The target was a bacterial protein of the nuclear transport factor 2 family.

Target sequence: MDPSNQGVKPKLDGLITEFFRAVSFETGGVPPYETIRDLFIERALLIKNVGTTPEISSVDEFIRPREALVRSGTLARFHEAEVSESTLIFGNVAHRFSAYTKSGTSSGIAFEARGMITTQFINTPAGWKMSAMA

The binder was a nanobody, numbered here sequentially along its chain.

Starting sequence: QVQLQESGGGLVQAGGSLRLSCAASGSNIEFNTVGWYRQAPGKQREFVAISGDTTIKYAGSVKGRFTISRDNAKNTVYLQMNSLEPEDTAVYYCNVIYDIINYWGQGTQVTVSA

Predicted complex (target, then binder):
């Protein structure tokens, strides 16, 4: 095993942990959505492909609708967490396949959901960043 | 886009049974929270039943009489209503929370006569 790869995994773990922390908040709180921008490259894609048609977003297109829902009180609580993962690293690129759970309150209704996320990472002059999450 | 279509409502005598169906399109209901709500004339919409990832919950007034279930292959949610009482008269609405957005059906009328 390349010693540099051993140091890389914790950095990738940190990016994912920070992403889930940044989208999560308790009732009465405000999620720090702005911190998400620093986790991604400028032209990163966030893709939601859980329906019949893929929804492809920039980081801003992911953030701004959620900010509006929190500000209006429509989304009153949200928690998202990784429960398991498999990560592959080669040089300056990496791939992660994660199982996650999410829960929250939307328009006064409590909800739960599960799913899978695939994440792509690249190493940049500013360090490791996410380039895509689907 | 997510669309929900309720069916199965109607007029029934007290003590009778009905089964409501909610066909979903535009999303897969598997792994998502689904539920049933009802609204009687002049009242606010109230919770009836909800099915999440690992939990199923009922309003106290319907517990033991109503059962929420789903058929993931048909992308359909059901509400089996037994031992119906006149106070169960309402428009019943199906709900799915997809991502972080609530989606609602148009409702189906249930009328329980004495």
């Amino acid at each position: 095993m390349d010693p540099s790869n051993q140091g890389v995994k914790p950095k990738l773990d940190g990016l994912i942990t920070e992403f889930f922390r940044a989208v999560s908040f308790e009732t009465g709180g405000v999620p720090p959505y702005e911190t998400i921008r620093d986790l991604f490259i400028e032209r990163a894609l966030l893709i939601k492909n859980v329906g019949t048609t893929p929804e492809i977003s920039s980081v801003d297109e992911f953030i701004r609708p959620r900010e509006a829902l929190v500000r209006s009180g429509t989304l009153a609580r949200f928690h998202e967490a990784e429960v398991s993962e498999s990560t592959l690293i080669f040089g300056n690129v990496a791939h992660r396949f994660s199982a996650y759970t999410k829960s929250g309150t939307s328009s006064g209704i409590a909800f739960e959901a599960r799913g899978m996320i695939t994440t792509q990472f690249i190493n940049t002059p500013a360090g490791w960043k996410m380039s895509a999450m689907a | 886009q997510v669309q929900l279509q309720e069916s199965g409502g109607g007029l029934v005598q007290a003590g009778g049974s009905l089964r409501l169906s909610c066909a979903a399109s535009g999303s897969n209901i598997e792994f998502n929270t689904v539920g049933w709500y009802r609204q009687a004339p002049g009242k606010q919409r109230e919770f009836v039943a909800i099915s999440g990832d690992t939990t199923i919950k009922y309003a106290g007034s319907v517990k033991g009489r109503f059962t929420i279930s789903r058929d993931n292959a048909k992308n359909t949610v059901y509400l089996q209503m037994n031992s119906l009482e006149p106070e169960d008269t309402a428009v019943y609405y199906c709900n799915v929370i997809y991502d972080i957005i609530n989606y609602w059906g148009q409702g189906t009328q249930v009328t329980v006569s004495a």

The site combined an exposed strand, from Ile109 to Arg114, with a hydrophobic patch of Leu69, Leu75 and Phe78 and the nearby basic residues Lys48, Arg66 and Lys102. The nanobody's CDR1 and CDR2 met the strand, while CDR3 reached the patch and the charges. All structures and binding changes were computational predictions, with nothing measured at the bench.

## Mutant 1: positions 53 and 102

With tryptophan in place of Asp53 and histidine in place of Asn102, predicted affinity decreased sharply. No reliable pose emerged. In CDR2, Asp53 had formed a salt bridge with the target's Arg114, which tryptophan cannot do, while CDR3's Asn102 had hydrogen-bonded to the target's Ser106. The two effects could not be separated.

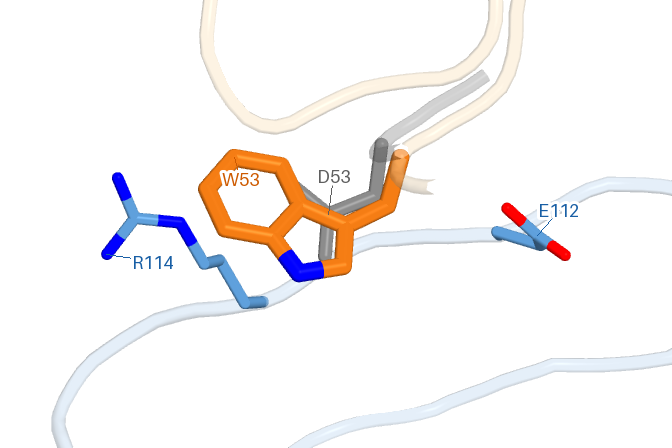
Tryptophan in place of Asp53 near Glu112 and Arg114, with the old side chain gray, the new one orange and target residues blue. In every panel, a dashed line is a polar contact in that particular model; a bond that most other predictions lack is treated as absent in the text.

## Mutant 2: positions 50 and 99

Valine in place of Ile50 and leucine in place of Asp99 had a strongly negative predicted effect. The model could not place this binder confidently. CDR2's Ile50 had only grazed the target, but CDR3's Asp99 had paired with its Lys48, Arg66 and Lys102. Removing the acid from that basic cluster seemed the likelier cause.

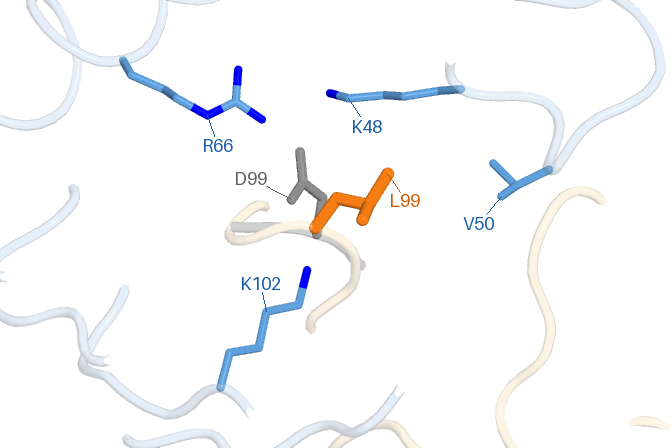
Leucine in place of Asp99, with the target's Lys48, Arg66 and Lys102.

## Mutant 3: positions 99 and 102

A mutant carrying lysine in place of Asp99 and tyrosine in place of Asn102 was far inferior by the score. Again the pose was uncertain. Lysine would bring positive charge to an already positive part of the target, so repulsion was plausible, although replacing Asn102 may have contributed.

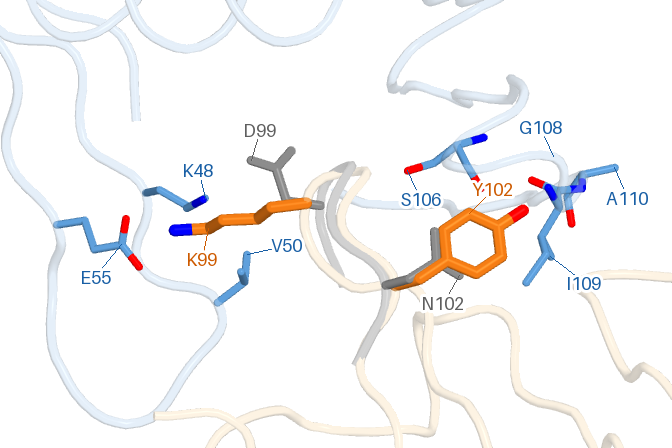
Lysine in place of Asp99 and tyrosine in place of Asn102, laid onto the earlier pose near the target's Lys48, Glu55 and Ser106.

## Mutant 4: positions 28 and 98

With tyrosine in place of Asn28 and aspartate in place of Tyr98, predicted affinity increased. CDR1's new ring packed against the target's Val50, which Asn28 had only brushed. In CDR3, position 98 traded its own Val50 contact for a salt bridge to the target's Lys48, taking that partner from Asp99. Some packing by Asp53 and Ile101 was lost, but the edits appeared complementary, and both entered the incumbent.

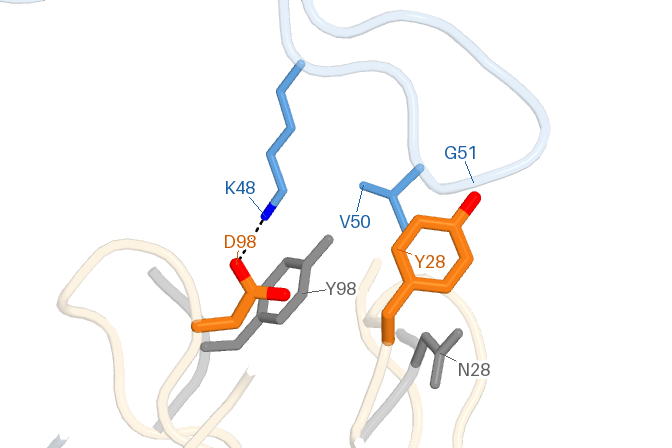
Tyrosine in place of Asn28 and aspartate in place of Tyr98, beside the target's Lys48 and Val50.

## Mutant 5: positions 28 and 100

Glycine in place of Tyr28 and leucine in place of Ile100 lowered predicted affinity. Glycine gave up the packing on the target's Val50. Leucine kept CDR3's hold on the hydrophobic patch and also reached the target's Phe111, while Asp99 switched from the target's Lys102 to Lys48. The missing ring was a reasonable suspect.

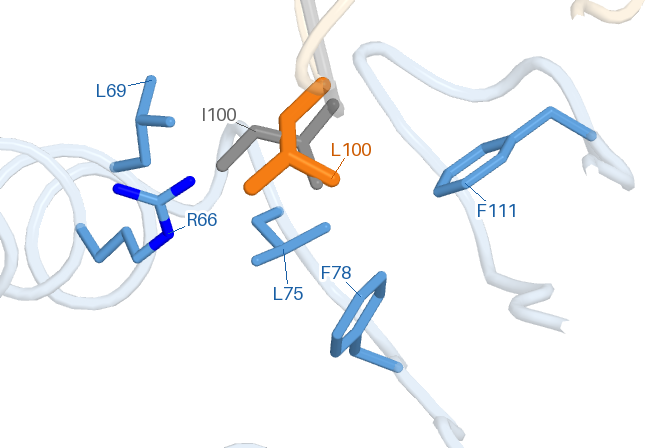
Leucine in place of Ile100, among the target's Leu69, Leu75, Phe78 and Phe111.

## Mutant 6: positions 33 and 100

The predicted effect of serine in place of Thr33 and valine in place of Ile100 was negative. Serine preserved CDR1's contacts with the target's Phe111 and Glu112. Valine exchanged the target's Leu69 for Phe111, and the binder's Ile101 picked up Leu69. Each edit removed a carbon, perhaps loosening the fit, but the contacts offered no clear explanation.

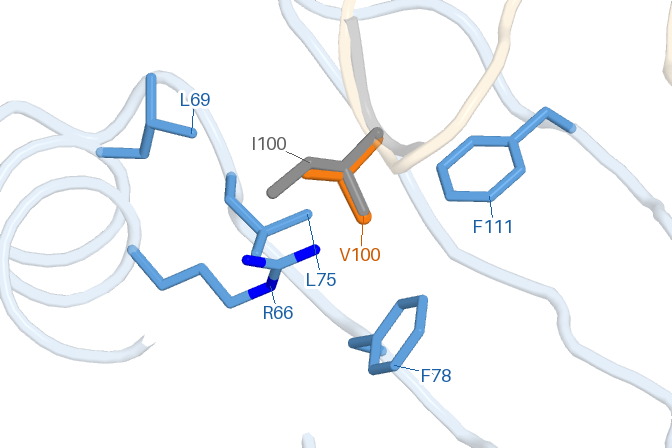
Valine in place of Ile100, with the target's Leu69, Leu75, Phe78 and Phe111.

## Mutant 7: positions 31 and 33

Leucine in place of Phe31 and histidine in place of Thr33 left the design far inferior by the score. The original CDR1 residues had paired backbone to backbone with the target's Arg114 and Glu112, respectively. That pairing vanished, along with the packing of position 31 on Arg114. Histidine still contacted the target's Phe111 and Glu112, but the fit along the strand was apparently disturbed.

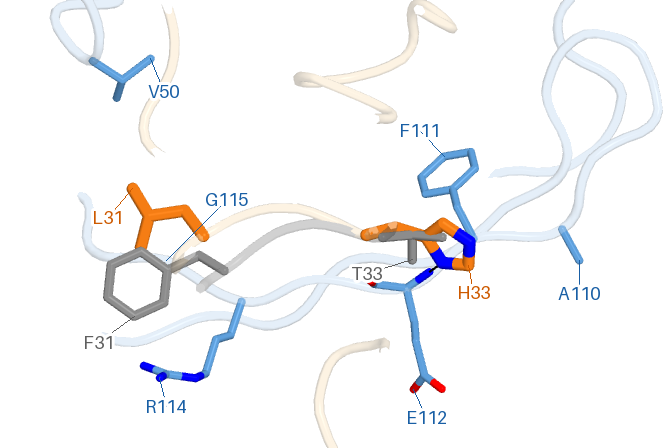
Leucine in place of Phe31 and histidine in place of Thr33, along the target's Phe111, Glu112 and Arg114.

## Mutant 8: positions 54 and 95

With histidine in place of Thr54 and isoleucine in place of Asn95, predicted affinity was essentially unchanged. CDR2 lost Thr54's hydrogen bonding to the target's Glu112, suggesting that it was dispensable. Position 95 stayed marginal to the target's Ile109. Neither edit was kept.

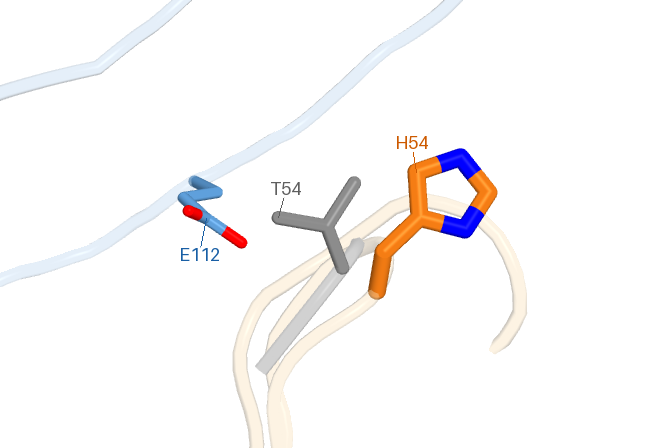
Histidine in place of Thr54, next to the target's Glu112.

## Mutant 9: position 52

Phenylalanine in place of Gly52 was superior by the score. Glycine had scarcely met the target, whereas the ring lay against its Glu112, Ala113 and Arg114. Even charged residues have carbon stretches that can support such packing. Covering them apparently outweighed the loss of backbone hydrogen bonds from Asp53 and Thr54 to Glu112. This mutant became the incumbent.

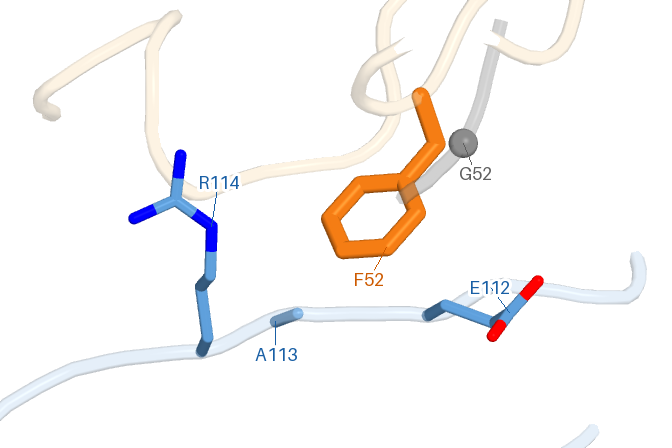
Phenylalanine in place of Gly52, with the target's Glu112, Ala113 and Arg114.

## Mutant 10: positions 52 and 101

Predicted affinity fell steeply with tryptophan in place of Phe52 and glutamate in place of Ile101. The larger ring packed only on the target's Arg114, and framework Tyr37 lost the target's Ile109, hinting at a poorer fit. Glutamate sat near the target's nonpolar Leu69 and gained no charged partner.

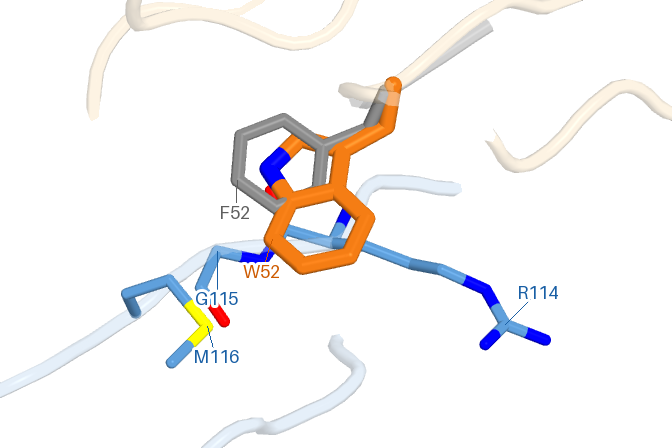
Tryptophan in place of Phe52 near the target's Arg114, Gly115 and Met116, with the old binder laid onto the new pose.

## Mutant 11: positions 28 and 52

Asparagine in place of Tyr28 and valine in place of Phe52 had a large negative predicted effect. Asparagine made no lasting contact where tyrosine had covered the target's Val50, and valine packed only on the target's Glu112. Both side chains were probably too short to replace the rings.

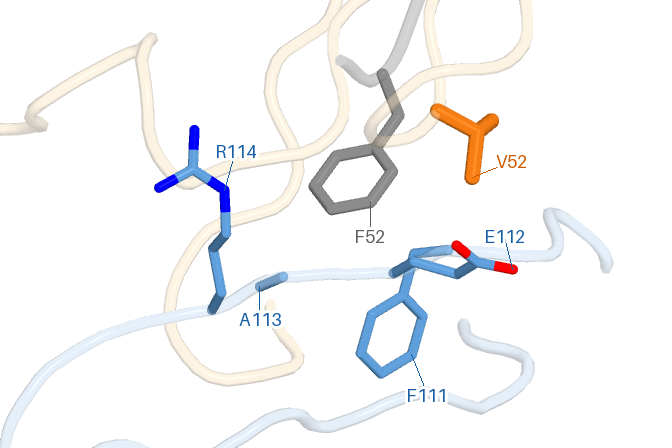
Valine in place of Phe52, beside the target's Glu112, Ala113 and Arg114.

## Mutant 12: positions 30 and 98

The design with tyrosine in place of Glu30 and tryptophan in place of Asp98 was much inferior by the score. CDR1's Glu30 had lightly touched the target's Arg114, but tyrosine found no stable partner. Tryptophan packed on the target's Lys48, Val50 and Glu55, and Asp99 took over the Lys48 salt bridge. The added packing may not have compensated for removing two acids near a basic surface.

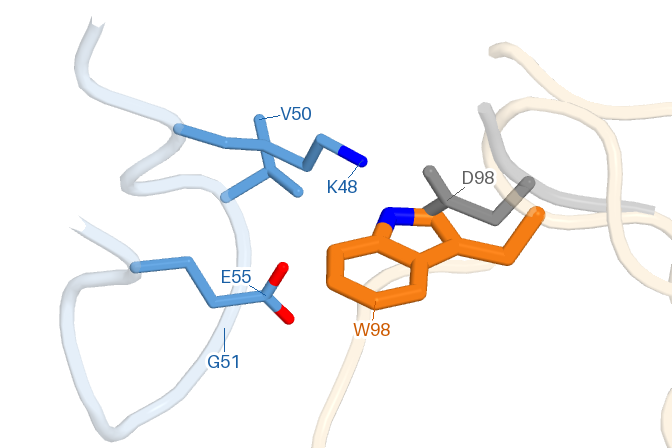
Tryptophan in place of Asp98, with the target's Lys48, Val50 and Glu55.

## Mutant 13: positions 30 and 97

With isoleucine in place of Glu30 and threonine in place of Ile97, predicted affinity decreased greatly. In CDR3, the smaller, more polar threonine kept the target's Phe111 but lost Ile109, plausibly weakening a hydrophobic contact. Position 30 made no consistent contact. Since both mutants lacking Glu30 fared poorly, its charge may also have mattered.

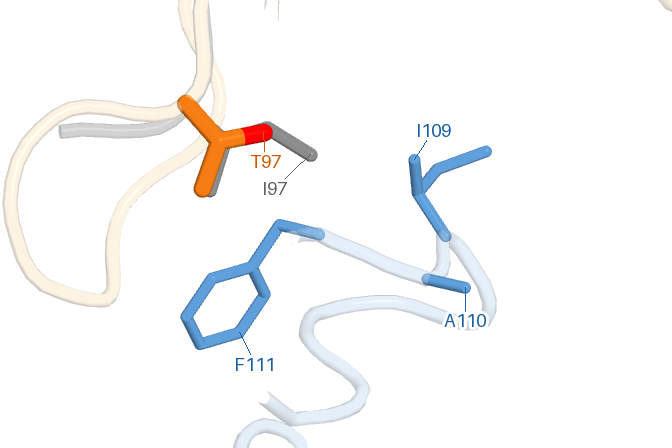
Threonine in place of Ile97, near the target's Ile109 and Phe111.

## Mutant 14: position 102

Serine in place of Asn102 was about neutral by the score and was not retained. The hydrogen bonds to the target's Ser106 gave way to a glancing contact, so they seemed to contribute little. This cast more suspicion on the Asp53 and Asp99 edits in mutants 1 and 3, though bulky rings at 102 could have caused their own trouble.

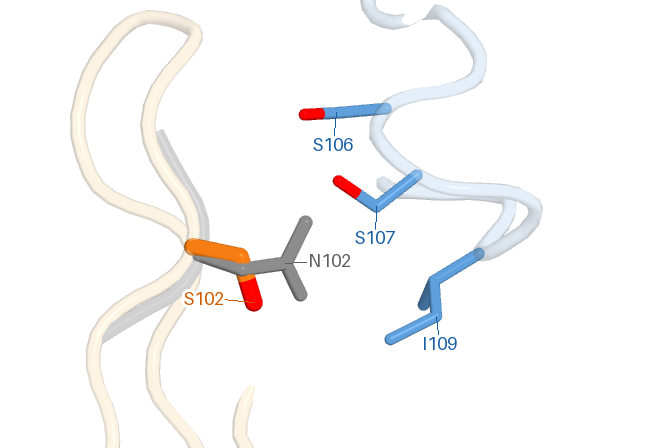
Serine in place of Asn102, with the target's Ser106, Ser107 and Ile109.

## Mutant 15: positions 33 and 52

Asparagine in place of Thr33 and tryptophan in place of Phe52 produced a large drop in predicted affinity. No trustworthy complex was obtained. Both original residues had rested on the target's strand around Glu112, so larger replacements may have crowded it.

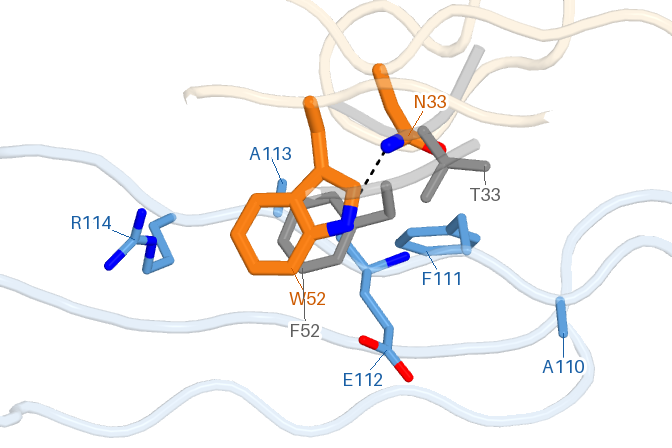
Asparagine in place of Thr33 and tryptophan in place of Phe52, near the target's Phe111, Glu112 and Arg114.

## Mutant 16: positions 26 and 52

For arginine in place of Gly26 and tryptophan in place of Phe52, the predicted effect was strongly negative. The binder shifted, with tryptophan lying on the target's Arg114, Gly115 and Met116, and CDR1's new arginine finding no steady partner. Tyr28 lost the target's Val50, and Phe31 lost Arg114. Tryptophan again looked too bulky, although it was never tested alone.

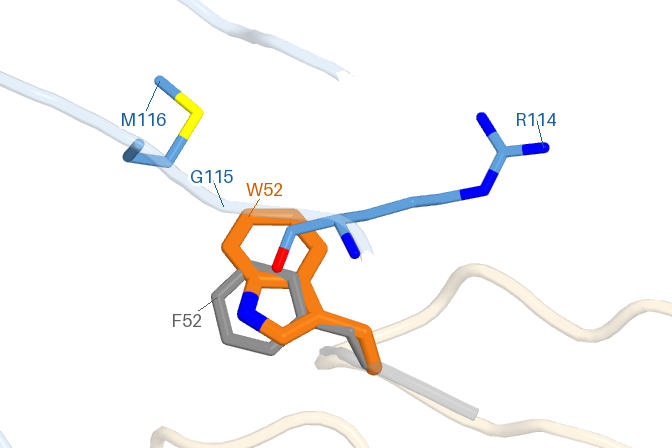
Tryptophan in place of Phe52 beside the target's Arg114, Gly115 and Met116, with the old binder laid onto the new pose.

## Mutant 17: positions 100 and 101

Valine in place of Ile100 and tyrosine in place of Ile101 increased predicted affinity, and both were kept. Valine preserved the packing on the target's Arg66, Leu69, Leu75 and Phe78. Tyrosine reached the target's helix at Pro65 and Leu69, where isoleucine had made little contact. Elsewhere, Gly26 gained a backbone hydrogen bond to the target's Lys48, while Asp99 came close to the target's like-charged Glu80. The ring seemed the likelier source of the gain, but neither edit was isolated.

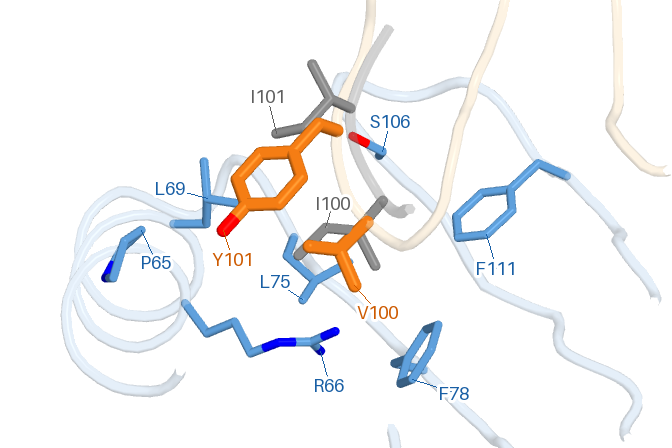
Valine in place of Ile100 and tyrosine in place of Ile101, with the target's Pro65, Arg66, Leu69, Leu75 and Phe78.

## What the predictions favored

Mutant 17 was the best design overall, far superior to the start by the score and with a confidently modelled interface. It carried Tyr28, Phe52, Asp98, Val100 and Tyr101.

Final sequence: QVQLQESGGGLVQAGGSLRLSCAASGSYIEFNTVGWYRQAPGKQREFVAISFDTTIKYAGSVKGRFTISRDNAKNTVYLQMNSLEPEDTAVYYCNVIDDVYNYWGQGTQVTVSA

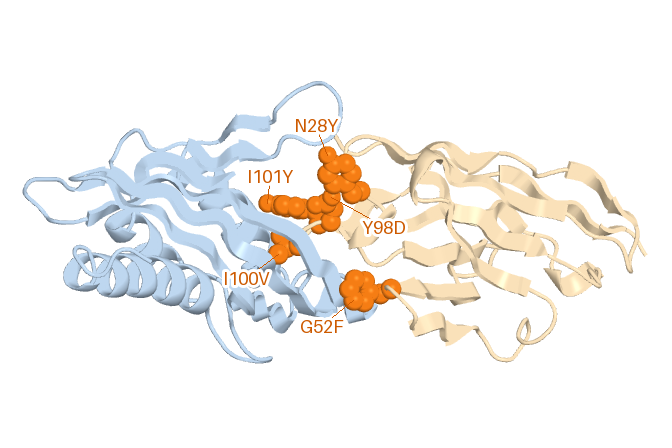
The final complex, with the target pale blue, the binder pale orange and side chains that differ from the start as orange spheres.

Along the target's strand, the predictions favored Phe31 and Thr33 holding their backbone pairing, phenylalanine at 52 covering Glu112 and Ala113, and hydrophobic Ile97 against Ile109 and Phe111. The target's basic residues suited binder acids: Asp53 for Arg114, Asp98 for Lys48, and Asp99 for Arg66 and Lys102. Its hydrophobic patch took a branched aliphatic residue at 100, while tyrosines at 28 and 101 covered Val50 and the helix, respectively.

The hydrogen bonds of binder positions 54 and 102 appeared less important. Although most edits came in pairs, the predictions argued against removing the acids (possibly including Glu30), shrinking the rings at 28 and 52, enlarging position 33, or putting tryptophan at 52.